# Reviewing a nanobody against a DUF1801 protein

A loop aspartate, cradled by hydrogen bonds from the starting nanobody's CDR2, marks this site on a DUF1801 domain-containing protein from Sphingomonadaceae. All structures and outcomes here are computed, not measured.

Target sequence: MQTAGDRNAASVEAYIDSIDEKRRDEFRAAFDSLSAQVPDGYDLNMTWGFPTFEVPMDVSGPTYNKKPLMFAALAAQKNHLGLYVMCAYMSEDRMARLEQAWKAHGSKLDRGKACIRFKSNDEVPWDAVGREIDLTPAEFADAATKARDEAIGKGKRA

Starting nanobody: QVQLQESGGGLVQAGGSLRLSCAASGRLLYLAAFGWYRQAPGKEREFVATIGRKGSTNYADSVKGRFTISRDNAKNTVYLQMNSLKPEDTAVYYCAAGLGGGSRFSNLGNPNRYWGQGTQVTVSS

In silico complex, binder last:
């Protein structure tokens, strides 16, 4: 039986320890691979219930939902790992390049609504992920603000 | 949990040098950013320097060119080399850590920040 990571874990360490032993090494390898691609300057926290690289609030300023902006994250879900790469979800060009990179790697990109799903670390072309997420916290915060402003438009302000 | 222990503080004459060390222990230290902060009597704790997990550095304007932050990942130790010391550098110096990390650790009450006990640096004229 595969066990999802504990979304209520108080720390990244506790989250990793909550993952079933047979999956833990695979999660750790994938997380190390993601971490190697994420630039300096992002905080690593459990804000969303799994290990999340996020923009420090002193870089983004106040956010719409009072939470730090998610940049990239990795979750152990019941039947797969979930790779969150928000700059690609905001950009169809980046997502298209990732799809081509998966294909060239011998894999098919399994695009969910909010995360890319995969079961084995070997499925992911991590160098290609790194090329698409090579943004400083300030660059990503600016891009995220622009994308949100476009989405909510003039007639959608709450 | 991350635990931090500073050492290397002391009394030094103006123009002198000191090297502070911060020994870190805990899990996932390779994902940590480290920083040095200082607090003079009656003043707020202020940022001195940070070093990211990939080696990027940032310094307060008051110390640029005189202080150098570095890290030795094999020893899990962070250093602050302080040259050309001035009486205004007198303070308790604190090592700080956080998983990941921004350009500074301004929120001292943040549960995802870790602090050492501090080491006194006194610069006499």

Numbering is sequential along each chain, and residues are the binder's unless marked as the target's. Each variant is compared with the working design, the best so far, which changes only where stated.

## 1. R53Y/K54N/G101D

R53 and K54 hydrogen-bond to the target backbone at S35, A36 and V38, while G101 pairs with target G41 and Y42. By the model's reckoning, the variant is a far weaker binder than the start. No reliable pose emerges, and no single mutation can be blamed.

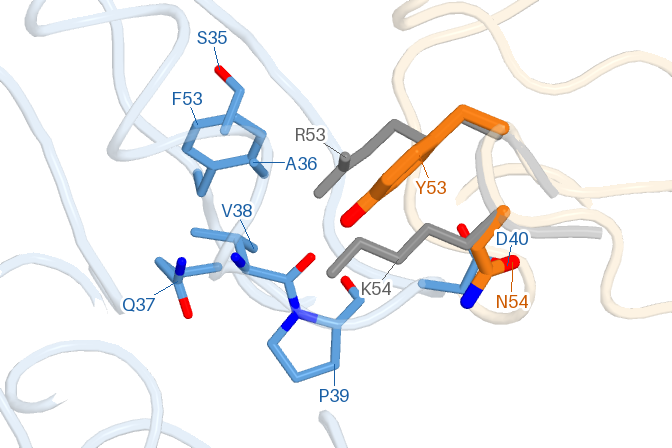
R53Y and K54N on the earlier pose, with old side chains gray, new ones orange, and target S35 to D40 and F53 blue. Each close-up shows one of several predicted models, with close polar atoms joined by dashes; the text counts only contacts that most of the models share.

## 2. G101V

G101 in CDR3 bonds backbone to backbone with target G41 and Y42. The variant looks like a worse binder in the prediction. Valine only grazes target Y42 and D43, probably because its side chain holds the backbones apart.

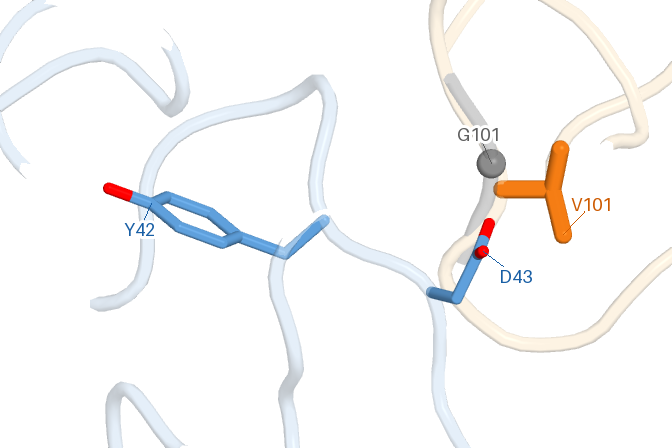
G101V beside target Y42 and D43.

## 3. K54Y

K54 in CDR2 lies against target D40 and bonds to the backbone of target A36 and V38. K54Y appears highly detrimental to predicted binding. Tyrosine still touches target D40 and finds backbone partners, so the missing positive charge is a likely cause.

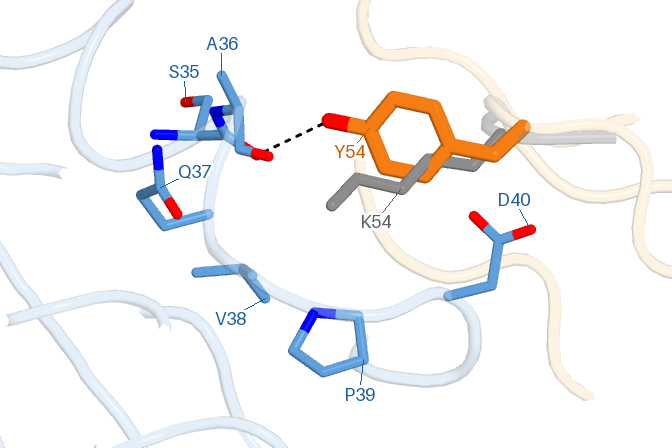
K54Y beside target S35 to D40.

## 4. L99I

L99 in CDR3 rests on target V12 and L44 and pairs with the latter's backbone. The model rates the variant a weaker binder. Isoleucine merely brushes target E13 and L44, and G101 loses its bond to target Y42. Branching nearer the backbone may spoil the fit.

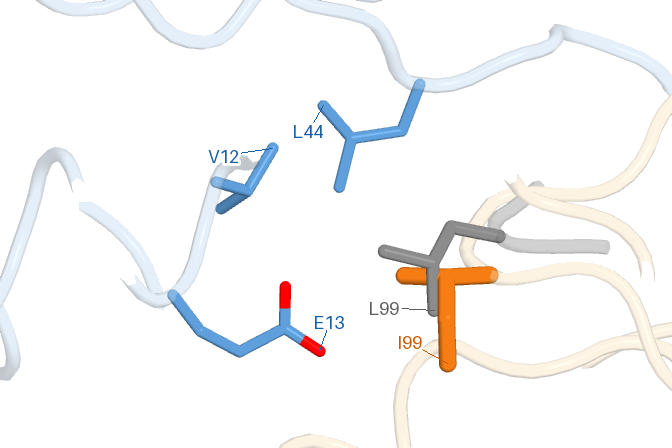
L99I with target V12, E13 and L44.

## 5. G52D

G52 in CDR2 lightly touches target D40. The variant looks like a much worse binder to the model, which cannot place it reliably. Added bulk and negative charge beside the target aspartate are plausible reasons.

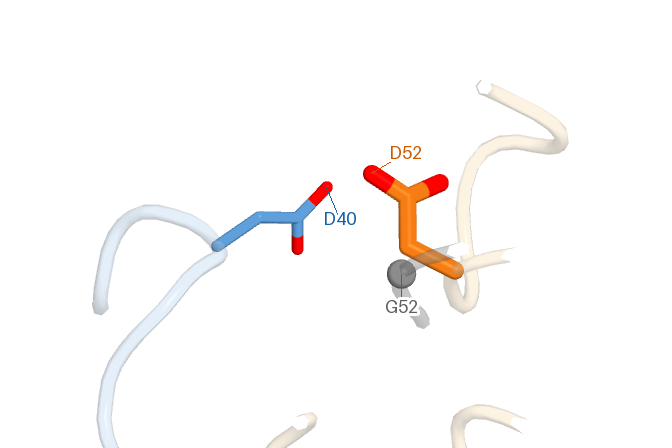
G52D near target D40.

## 6. Y30S/A32Q/R104A

In CDR1, Y30 hydrogen-bonds to target D32 and A32 has no stable partner, while R104 in CDR3 grazes target D58. The combination appears beneficial to predicted binding and becomes the working design.

S30 contacts target D32, Q32 bonds to target S35 and leans on target F53, and L29 settles against target I16, R28 and F31. Some L31 and CDR2 contacts go. Glutamine's reach and polar amide may help, though the mutations are not separated.

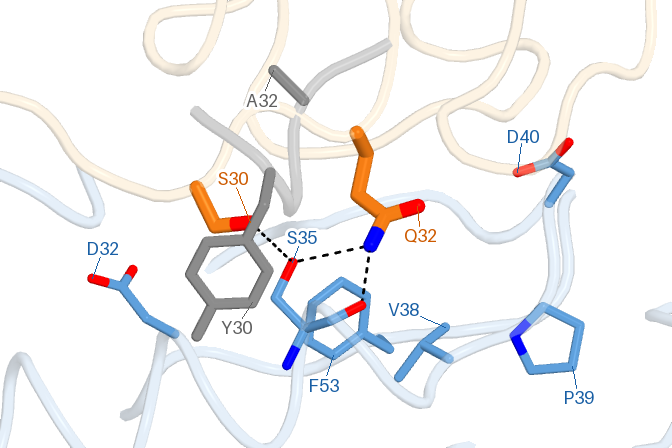
A32Q and Y30S near target D32, S35 and F53, with the old binder laid onto the new pose.

## 7. L108P

L108 in CDR3 makes no lasting target contact. By the model's reckoning, the variant binds about as well as the working design, and it is not kept. Proline is equally unengaged. The pose shifts, and new R27 and L28 contacts around target E13 may offset lost L29 packing.

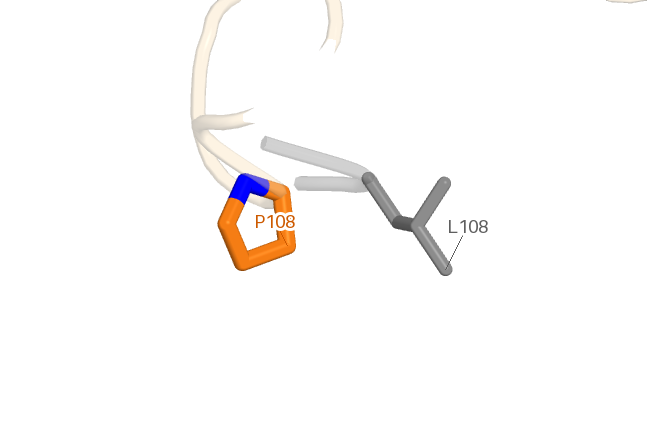
L108P, with the old binder laid onto the new pose and no target residue close enough to draw.

## 8. L29F/S103Y

L29 sits against target I16, R28 and F31, and the S103 backbone bonds to target D43. The variant looks like a far worse binder in the prediction. Neither ring engages the target, the pose moves, and Q32 lets go of target S35. Either aromatic may be too bulky.

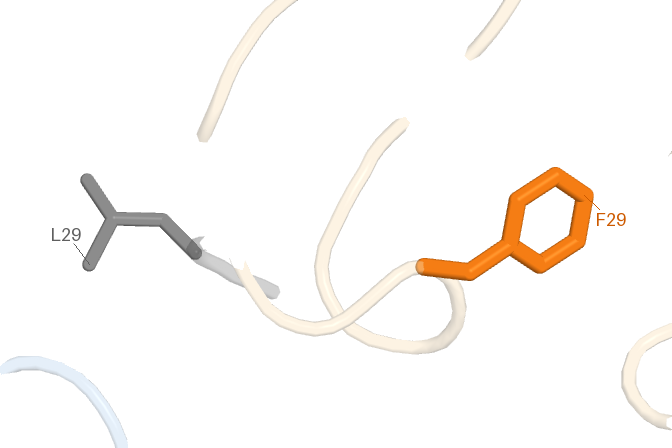
L29F, with the old binder laid onto the new pose and no target residue in range.

## 9. K54R

K54 now bonds to the backbone of target Q37 and contacts target D40. K54R appears beneficial to modelled binding and is carried forward. Arginine keeps these contacts, lies against target P39 and forms a salt bridge with target D134, while CDR1 contacts rearrange. The longer cation probably reaches an acid that lysine misses.

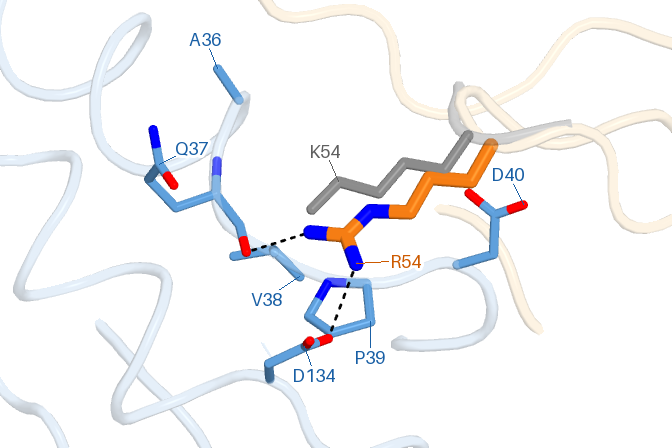
K54R with target Q37, P39, D40 and D134.

## 10. Q32A/A104S/N112D

Q32 holds target S35 and F53, A104 touches target D43, and N112 bonds to the backbone of target V12 and L44. The model rates the variant a far weaker binder. In a shifted pose, A32 and D112 lack stable contacts and S104 only skims the surface. Losing the glutamine's bonds is one possible cause.

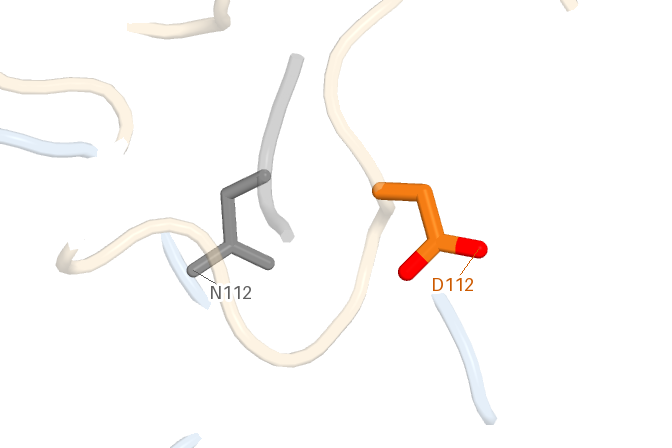
N112D, with the old binder laid onto the new pose and no target residue nearby.

## 11. L28T/S106R

Neither L28 in CDR1 nor S106 in CDR3 has a steady target partner. The variant looks like a better binder in the prediction and becomes the working design. The new residues also stay unengaged, so their contacts do not explain the gain. Elsewhere, R53 bonds to target S35 and S103 to target D58, while N110 releases target N45.

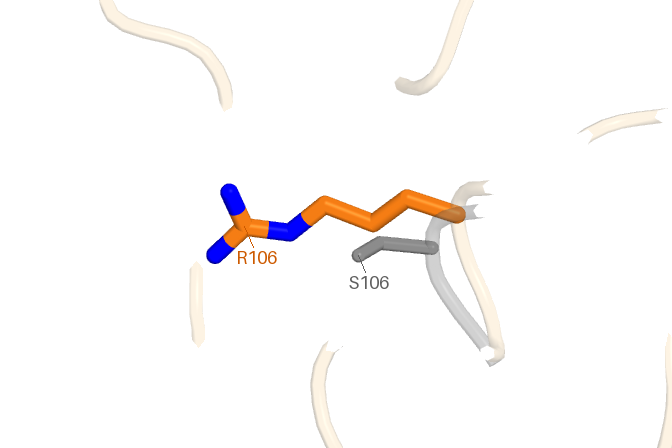
S106R, with no target residue close enough to draw.

## 12. N112D

N112 in CDR3 bonds to the backbone of target V12 and L44. Alone, N112D appears inconsequential for predicted binding and is not kept. Aspartate bonds to the backbone of target V12 and E13, apparently an even trade. This points to Q32A or A104S in variant 10, although the background differs.

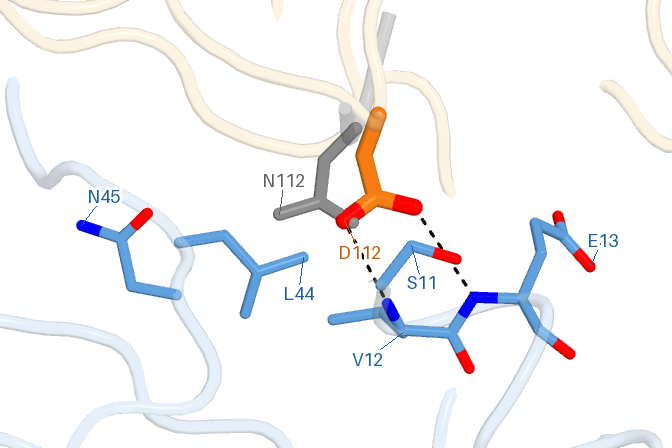
N112D with target S11, V12, E13 and L44.

## 13. R54D/Y114N

R54 engages target D40 and D134, and Y114 bonds to target E13. By the model's reckoning, the variant is a far weaker binder. The pose shifts, D54 sits near the like charge of target D40, and N114 finds no partner. Repulsion fits the earlier results at position 54, but losing the tyrosine may also matter.

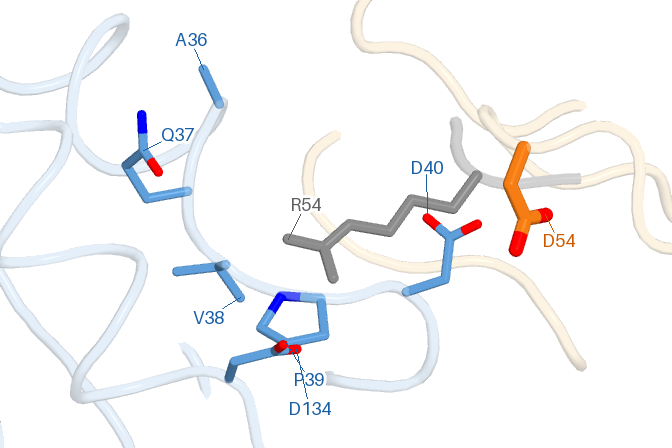
R54D with target P39, D40 and D134.

## 14. G102W

G102 pairs with the backbone of target Y42. The variant looks like a worse binder to the model. Tryptophan makes no stable contact, and S103 and A104 lose interactions, although R106 gains a salt bridge to target D58. The ring probably cannot fit where CDR3 runs so close.

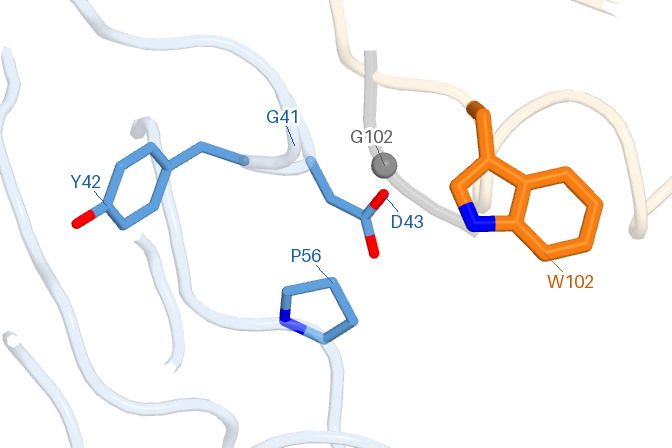
G102W with target G41, Y42, D43 and P56.

## 15. R27K/A104R

R27 lies against target R28 despite their like charges, and A104 contacts target D43. The pair appears detrimental to predicted binding. Neither new residue holds the target, and CDR1 contacts rearrange. A long side chain at 104 may disturb its backbone bond, but R27K could equally be responsible.

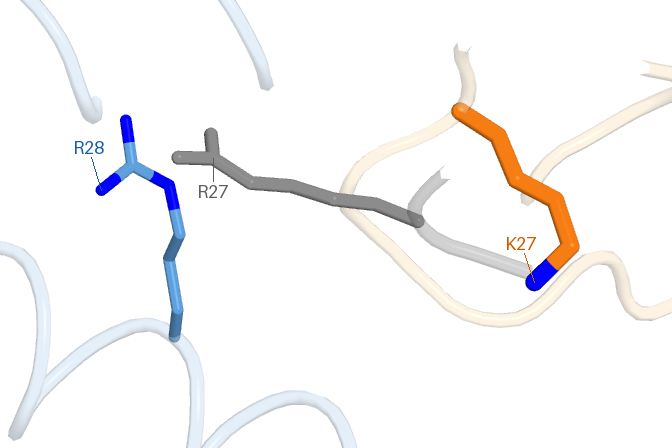
R27K near target R28.

## 16. Q32M/S103G

Q32 bonds to target S35, and S103 to target D43 and D58. The model rates the variant a much weaker binder. The pose moves, M32 is unengaged, and G103 only brushes target G41 and D43. Both mutations remove hydrogen-bonding side chains, so either could contribute.

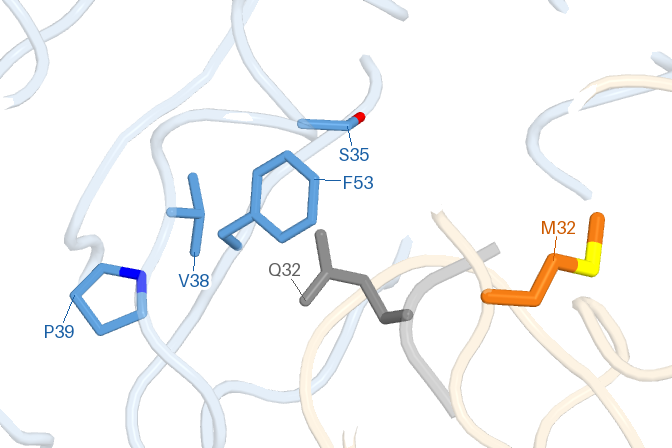
Q32M with target S35, V38, P39 and F53.

## 17. G52E/R53P/G102S

G52 grazes target D40, R53 bonds to target S35 and D40, and G102 pairs with target Y42. The variant looks like a far worse binder in the prediction. E52 bonds to target G41 but brings negative charge against target D40. P53, lacking a backbone NH, loses the arginine's bonds, and S102 disengages. Each change could plausibly hurt.

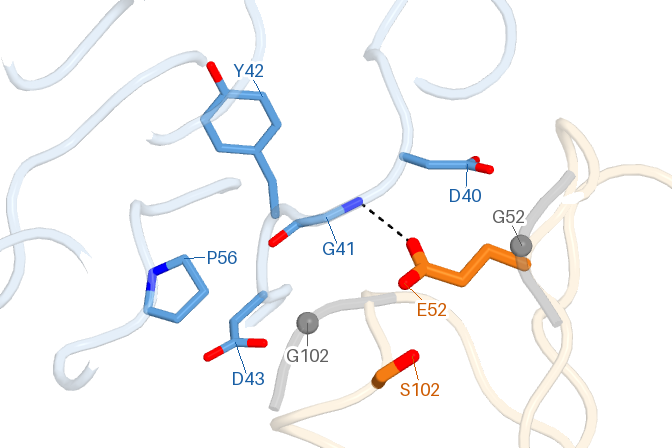
G102S and G52E with target D40 to D43 and P56.

## 18. A104G

A104 rests on target D43 and bonds to it through its backbone. A104G appears inconsequential for predicted binding and is not kept. Glycine retains the bond without the packing, suggesting that the methyl group adds little.

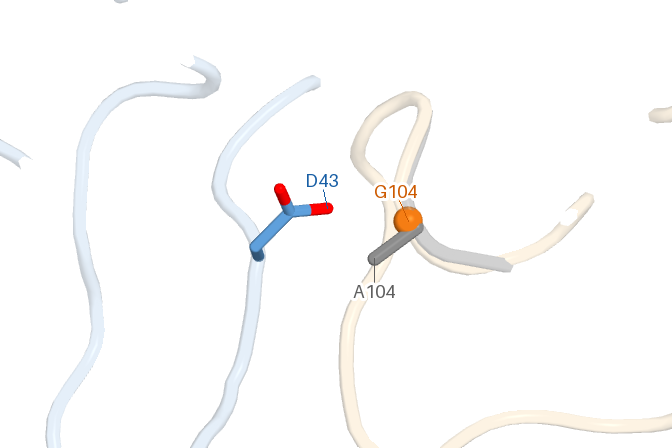
A104G beside target D43.

## What the target wants

The best design is variant 11, carrying L28T/Y30S/A32Q/K54R/R104A/S106R. It is predicted to bind far better than the start, with a confidently modelled interface.

Final nanobody: QVQLQESGGGLVQAGGSLRLSCAASGRTLSLQAFGWYRQAPGKEREFVATIGRRGSTNYADSVKGRFTISRDNAKNTVYLQMNSLKPEDTAVYYCAAGLGGGSAFRNLGNPNRYWGQGTQVTVSS

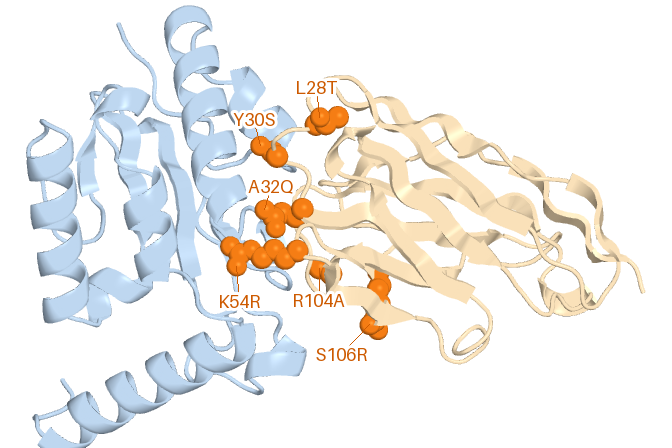
The final complex, with the target pale blue, the binder pale orange and side chains that differ from the start as orange spheres.

The predictions favor a CDR2 whose backbone at 53 to 56 surrounds target D40, with a cation at 54, preferably arginine reaching target D134. In CDR3 they favor leucine at 99 against target V12 and L44, and glycines at 101 and 102 beside target Y42. Alanine or glycine serves at 104, and asparagine or aspartate at 112.

Evidence from combined mutations also supports polar S30, Q32 and S103, facing target D32, S35 and D58 respectively. T28 and R106 help as a pair, for unclear reasons.

The predictions disfavor acids at 52 or 54, bulk at 101 or 102, and even the modest swap to isoleucine at 99.